Substitutions in a nanobody against Immunity protein 30

The nanobody covered a largely helical surface of Immunity protein 30 from Lachnospiraceae, where hydrophobic side chains lay among polar and charged ones, bordered by loops. All structures and outcomes described here came from computation, not from measurement.

Target sequence: MKYYKELTAAIISEDFYLTDEIISKIKTEDDSIEYVTMILTFMENNPDIDYGMPGPIVHYVEKYYQSGYEQLLHESVIRKPTVHTLWMFNRVINGSDKPEKEKYLSSLKEISNNIGNVGVIHI

Starting nanobody: QVQLVESGGGLVQPGGSLRLSCAASGFTVSRYSMYWVRQAPGKGPEWLSHMIGLLGIKKYTDSVKGRFTISRDNAKNTLYLQMNSLKPDDTAVYYCVADLGPPPFAYYWGQGTQVTVSS

Predicted structure:
Amino acid sequence: MKYYKELTAAIISEDFYLTDEIISKIKTEDDSIEYVTMILTFMENNPDIDYGMPGPIVHYVEKYYQSGYEQLLHESVIRKPTVHTLWMFNRVINGSDKPEKEKYLSSLKEISNNIGNVGVIHI
Amino acid sequence: QVQLVESGGGLVQPGGSLRLSCAASGFTVSRYSMYWVRQAPGKGPEWLSHMIGLLGIKKYTDSVKGRFTISRDNAKNTLYLQMNSLKPDDTAVYYCVADLGPPPFAYYWGQGTQVTVSS
Repeated sequence: MKYYKELTAAIISEDFYLTDEIISKIKTEDDSIEYVTMILTFMENNPDIDYGMPGPIVHYVEKYYQSGYEQLLHESVIRKPTVHTLWMFNRVINGSDKPEKEKYLSSLKEISNNIGNVGVIHI
Repeated sequence: QVQLVESGGGLVQPGGSLRLSCAASGFTVSRYSMYWVRQAPGKGPEWLSHMIGLLGIKKYTDSVKGRFTISRDNAKNTLYLQMNSLKPDDTAVYYCVADLGPPPFAYYWGQGTQVTVSS
């Protein structure tokens, strides 16, 4: 990943213009689903950074919607849920067909039971 | 058809309180992420608070944290913003916003309700 260090430094700085510039370079020069895996792992380990609403990173990873993003995000929230990735996951749930939606909702219920601080999930 | 209708704005003295309501139709508030956003005259929009999806996780910007409380009533399909310790700087049009994702992003906005904090 050519832009890994540059991207992570920009994310830590919370400079959304700089982050968006680097993402534009990634899209044209080094576009890969490996960046989605890296971003999700980074979010797991940095839950308190302001990523935006939605911010440039979420716009980038959601480019892989229906192209592998859903599985990677699902694995991420099971592994180490964060407020921001649970927000992203809810968006995946909203667009899911019934067999996958039931699987995702079951996972969300387990996450909710383990956290103890979140509202009750209605299915 | 998606609709968001805000109410509860008005004129209030500094230190006062207001409760804003956002009646939603065309979708279920308990399943989707929703926001309160305000826009003061001559300023850009400020995203104040977020009610995150099914789990109902609450987030606040620093300028309102501790003074404002986001909540929802799923039976009434309504989002609320309780505003306490109001200041003249809180004077703005307040909007209810919904994110009905999946990707891509498309936000739905209400018409807004005016809050004026003045002696």

Residues were numbered sequentially along each chain, not by an antibody scheme. In the starting model, the binder's CDR1 met target N90 and N94, while CDR2 lay against target V83, L86, W87 and L108. CDR3 spanned target P54, H59, E62 and Y65, and its D99 formed a salt bridge with target R91. Each mutant was compared with the template, the best design up to that point.

1. Y35V, in CDR1, was predicted to make the binder more potent than the starting template. The tyrosine had rested against target M53, whereas the valine made no lasting contact in this model. Binder Y107 gained a hydrogen bond to the backbone of target M53, and binder I57 reached target L86. Removing the bulky ring may have let neighbouring residues settle closer. This mutant became the template.

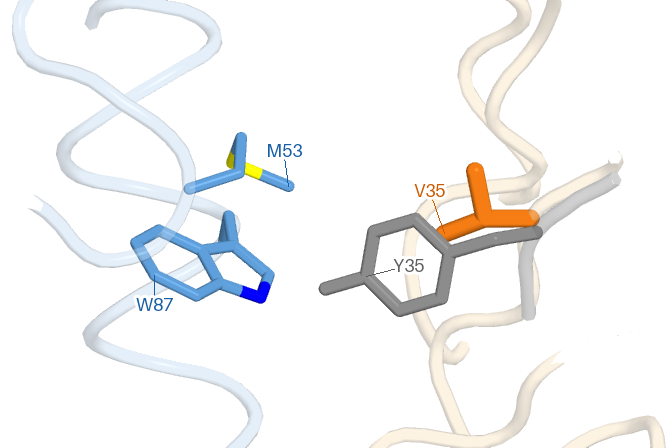
Y35V beside target M53 and W87, with the old side chain in gray, the new one in orange and target residues in blue. In every panel, a dashed line is a polar contact in that particular model; the description keeps to bonds found in a majority of the models.

2. For I52E, in CDR2, the computed call was far worse binding. The isoleucine had lain against target W87; the glutamate touched target L86 instead, and binder I57 lost its contact there. A carboxylate is costly to strip of water, and these hydrophobic neighbours probably offered little in return. The template was unchanged.

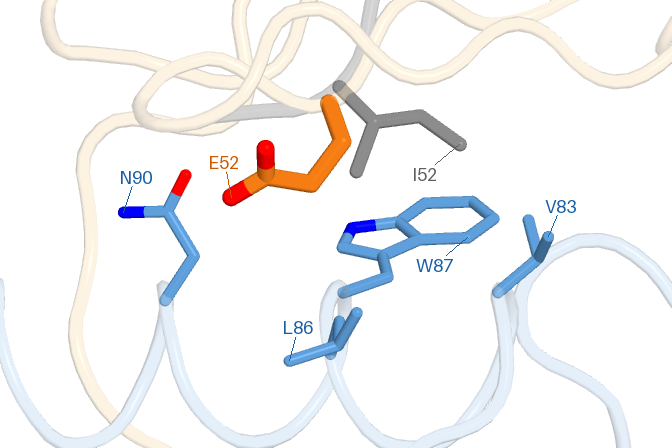
I52E with target V83, L86, W87 and N90.

3. Carrying P102V, in CDR3, the modelled complex appeared less stable than the template's. The proline had fitted against target Y65, N94 and G95, while the valine shifted toward target E62 and R91, retaining Y65. Binder G101 lost its backbone hydrogen bond to target N94, and binder F105 left target V58. Proline restricts the backbone and may have held the loop in shape, so it was retained.

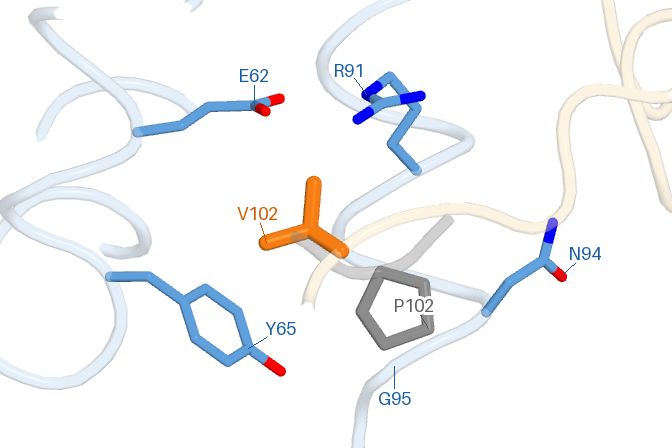
P102V with target E62, Y65, R91, N94 and G95.

4. G101E, also in CDR3, was predicted to reduce affinity. The glutamate preserved the glycine's backbone hydrogen bond to target N94 but added no side-chain interaction. Binder L54 lost both its hydrogen bond to target N90 and its contact with target L108. Accommodating a charged side chain may have shifted the binder, and the mutant was set aside.

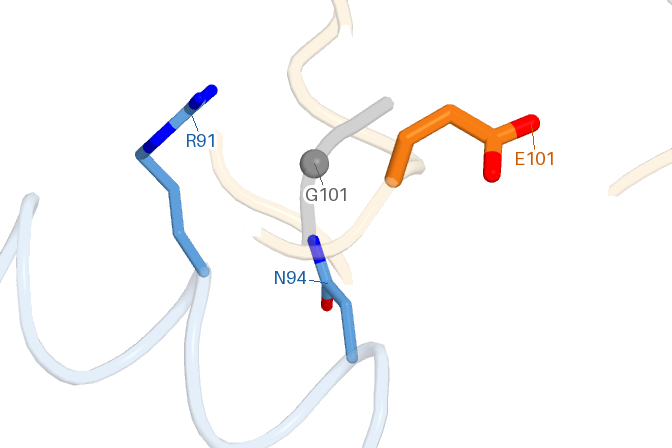
G101E with target R91 and N94.

5. In short, G53S in CDR2 was expected to bind worse. Glycine and serine alike only grazed target N90, but the hydrogen bonds from binder G101 to target N94 and from binder Y107 to target M53 disappeared. The loop may have needed glycine's small size or backbone freedom. The substitution was not kept.

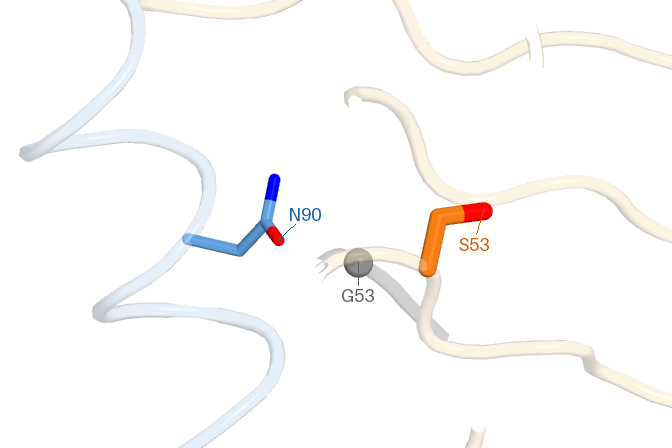
G53S beside target N90.

6. S30G, in CDR1, left the binder about as potent as the template in the prediction. Neither residue held a contact with the target, and the only addition was between binder I57 and target I121. The serine side chain seemed to contribute little, and the template stood.

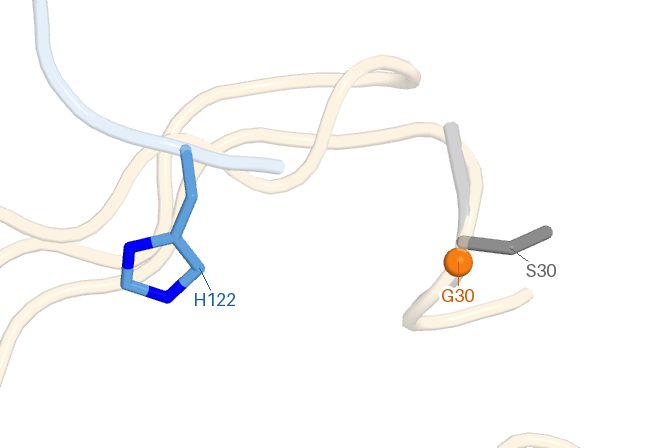
S30G near target H122.

7. For Y32T in CDR1 together with L54Y in CDR2, the computed call was better binding. Binder Y32 had leaned on target N94, whereas the threonine only brushed target N90. At binder position 54, tyrosine kept the backbone hydrogen bond to target N90 and the contact with L108, and extended to target I93 and L105. The backbone of binder R31 now bonded to target N94, and that of binder G101 no longer did. Wider hydrophobic coverage was a plausible benefit, but neither substitution was tested alone. Both entered the template.

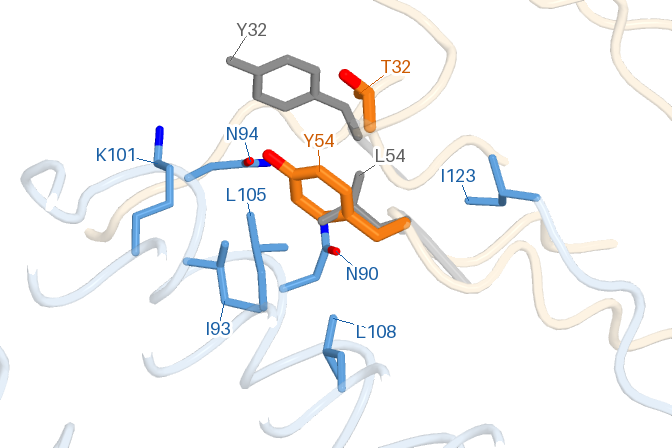
L54Y and Y32T with target N90, I93, N94, K101, L105, L108 and I123.

8. With G56A in CDR2, the modelled complex appeared about as stable as the template's. Neither glycine nor alanine engaged the target, although binder Y54 gained a hydrogen bond to target N94. A methyl group was apparently tolerated here without being useful, and glycine stayed.

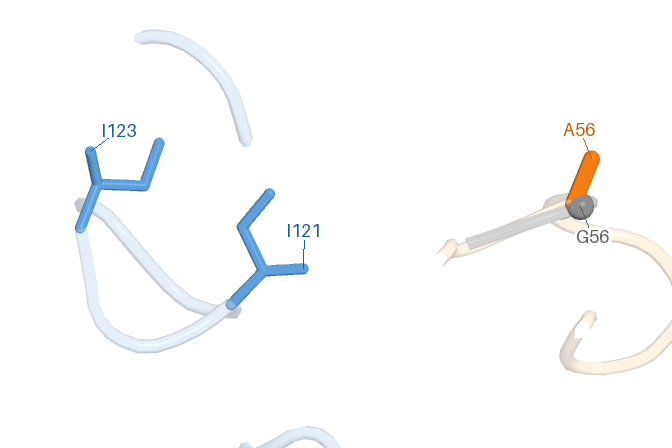
G56A near target I121 and I123.

9. S33D, in CDR1, was predicted to lower affinity sharply. The serine had made only glancing contact with target W87 and N90; the aspartate pressed against both and hydrogen-bonded to W87. The added contacts did not explain the loss. A possible cause was partial burial of a negative charge, which formed no salt bridge despite the nearby target R91. The mutant was discarded.

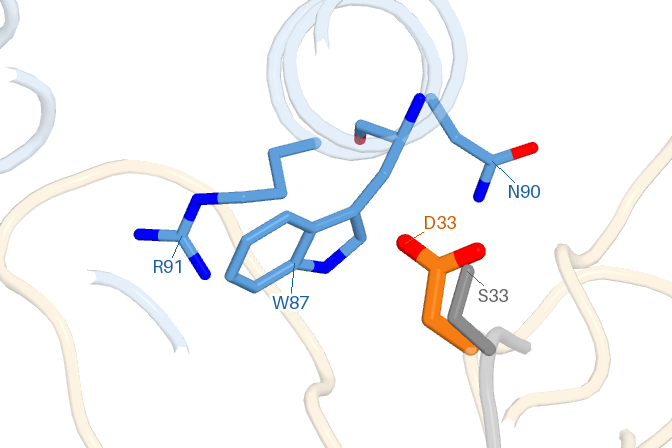
S33D with target W87, N90 and R91.

10. The forecast for Y54M with I57F, both in CDR2, was weaker binding. Of the tyrosine's contacts, methionine kept only target L105, giving up I93, L108 and the backbone hydrogen bond to N90. The phenylalanine lay against target L86, I115 and I121, where isoleucine had sat only loosely, but binder L55 lost target L86 and L108. The pair may have disturbed the seating of the loop, though their effects could not be separated. Neither was kept.

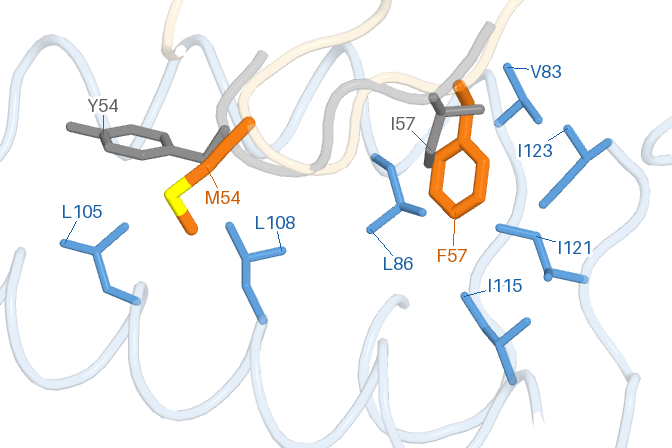
Y54M and I57F with target V83, L86, L105, L108, I115, I121 and I123.

11. P102R, in CDR3, was predicted to render the binder less potent. The proline had nestled against target Y65 and G95, but the arginine merely skimmed target R91 and G95. Binder P103 lost target E62, and binder F105 lost target W87. Charge repulsion from target R91 was possible, but since neutral valine had also scored below proline, loss of the ring was the simpler inference. Proline remained.

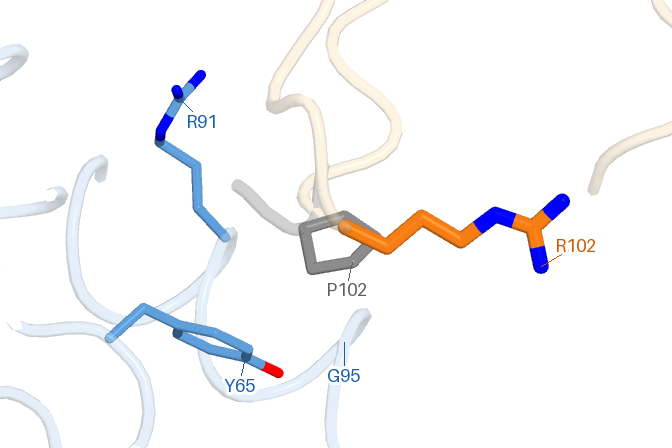
P102R with target Y65, R91 and G95.

12. For G101D, in CDR3, the computed call was worse binding. The glycine had lightly touched target R91, and the aspartate found no steady partner. Binder F105 slipped from target P54 and H59 toward E62. As with glutamate, an acidic side chain here seemed to disturb the fit without pairing with the arginine. The template was unchanged.

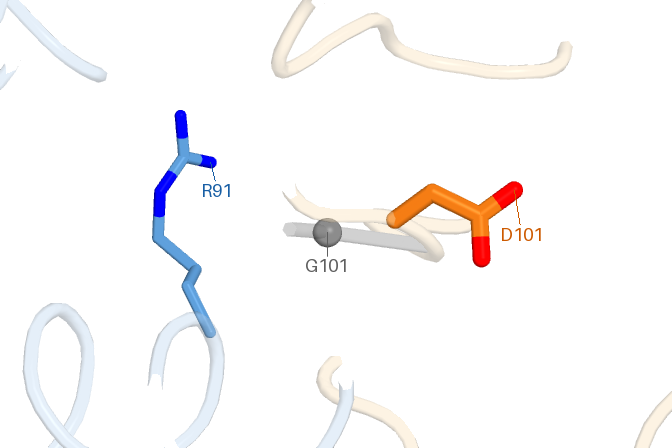
G101D near target R91.

13. Carrying G53Y, in CDR2, the modelled complex appeared far less stable. Despite its size, the tyrosine hardly touched target N90, just as the glycine had. Binder S33 gained a hydrogen bond to that residue, but binder R31 lost its backbone hydrogen bonds to target N90 and N94. Together with the serine result, this suggested little room for a side chain, with greater bulk costing more. Glycine was retained.

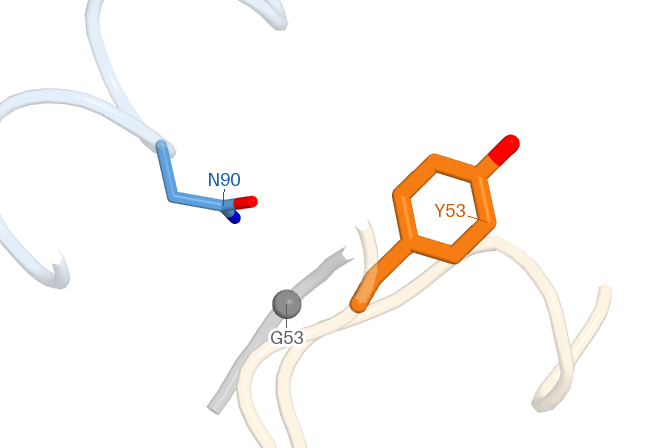
G53Y beside target N90.

14. S33N, in CDR1, was predicted to enhance affinity. Where serine had scarcely reached, asparagine fitted against target W87 and N90 and hydrogen-bonded to the W87 backbone. Binder I52 gained contacts with target L86 and N90, and binder Y54 also closed on N90. The comparison with aspartate was instructive, because the two are nearly the same shape. The amide is neutral and can donate a hydrogen bond to a backbone carbonyl, which probably accounted for the difference. This mutant became the template.

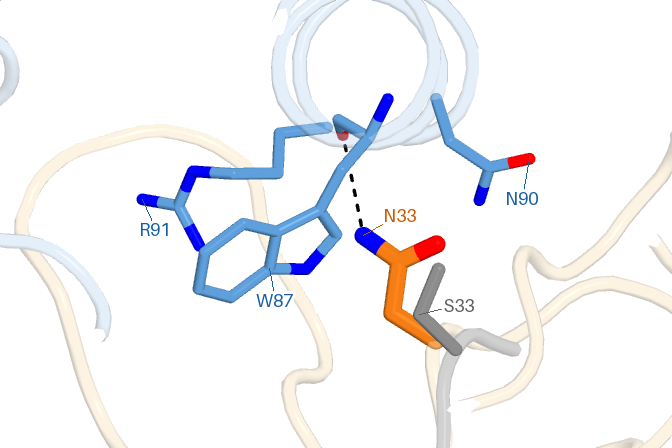
S33N with target W87, N90 and R91.

15. In brief, Y54L in CDR2 with P103G in CDR3 was expected to bind worse. Leucine kept the tyrosine's contacts with target N90, I93, L105 and L108, but not its hydrogen bond to N94. Glycine exchanged the proline's contacts with target E62 and Y65 for a backbone hydrogen bond to R91, and binder F105 lost target E62 and R91. A looser CDR3, the missing hydroxyl or both could have been responsible. The pair was dropped.

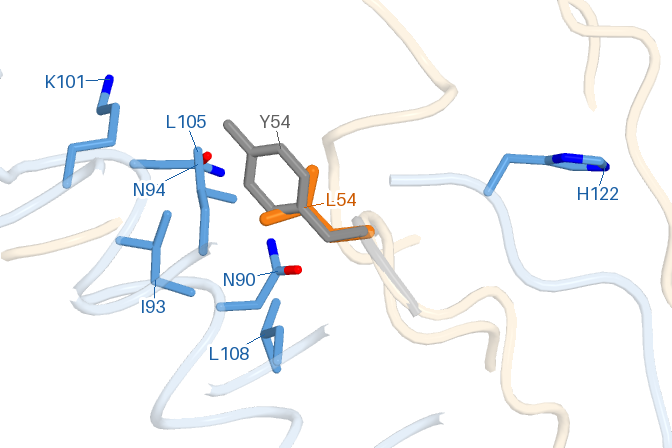
Y54L with target N90, I93, N94, K101, L105, L108 and H122.

16. G56Y, in CDR2, was predicted to make the binder less potent. Unlike glycine, the tyrosine reached target V120, while binder S30 and Y54 engaged target H122. These gains did not account for the result. Because alanine had been tolerated, the size of the ring was a likelier cause than the loss of glycine itself. The template stood.

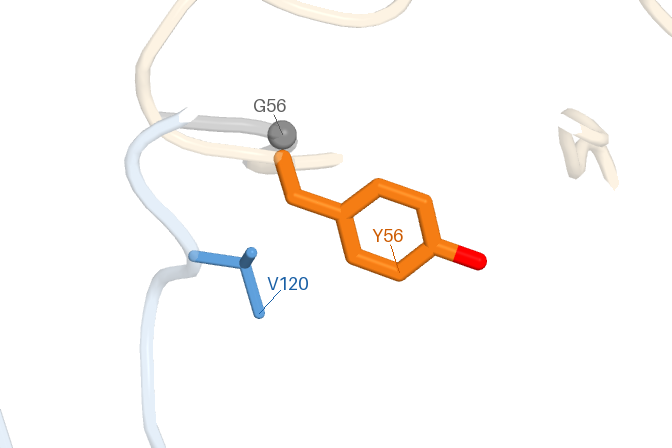
G56Y beside target V120.

17. For V35E in CDR1 with P103T in CDR3, the computed call was worse binding. In this template the valine rested on target M53 and the proline on target E62 and Y65. Both replacements made only faint contact, and binder F105 lost target E62. A charge beside target M53 and W87, or a less rigid CDR3, could have explained the decline. Neither substitution was carried forward.

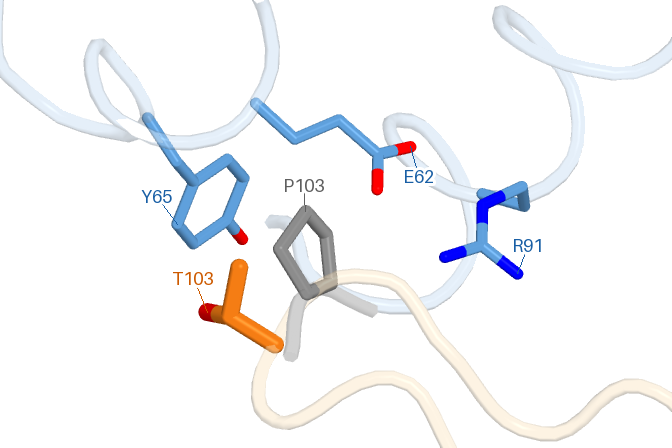
P103T with target E62, Y65 and R91.

The best design overall was mutant 14, which carried Y32T, S33N, Y35V and L54Y. It was predicted to bind far better than the starting nanobody, and its interface was modelled with confidence.

Final nanobody: QVQLVESGGGLVQPGGSLRLSCAASGFTVSRTNMVWVRQAPGKGPEWLSHMIGYLGIKKYTDSVKGRFTISRDNAKNTLYLQMNSLKPDDTAVYYCVADLGPPPFAYYWGQGTQVTVSS

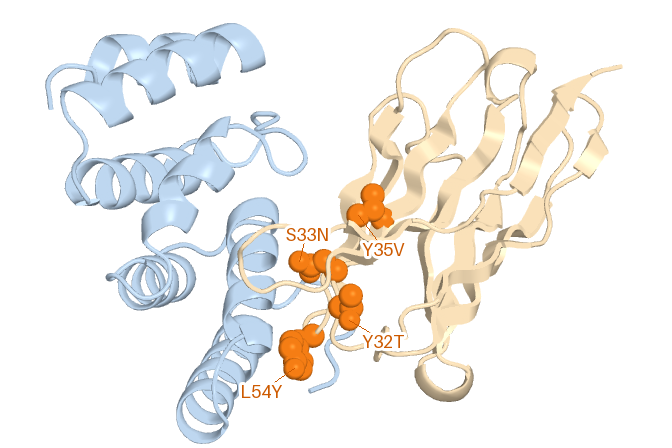
The final complex, with the target in pale blue, the binder in pale orange and the side chains that differ from the start as orange spheres.

The predictions favored a binder built around target W87, N90, R91 and N94. A neutral amide at binder position 33 suited W87 and N90, the backbone of binder R31 bonded to N90 and N94, and binder D99, never varied, paired with R91. Target V83 and L86 were met by hydrophobic binder I52, with L55 alongside. Tyrosine at binder position 54 covered target I93, L105 and L108, although its benefit was seen only together with T32. Beside target M53, a compact valine was preferred to tyrosine at binder position 35. In CDR3, the best design kept P102 and P103 against target Y65, with aromatic F105 and Y107 over target P54.

The predictions disfavored acidic side chains at binder positions 33, 52 and 101, either side chain tried in place of G53, a large ring at 56, and replacement of P102. Small changes at binder positions 30 and 56 made little difference. Additional contacts were not enough in themselves: the models seemed to favor those that matched the local chemistry and left the loops well seated.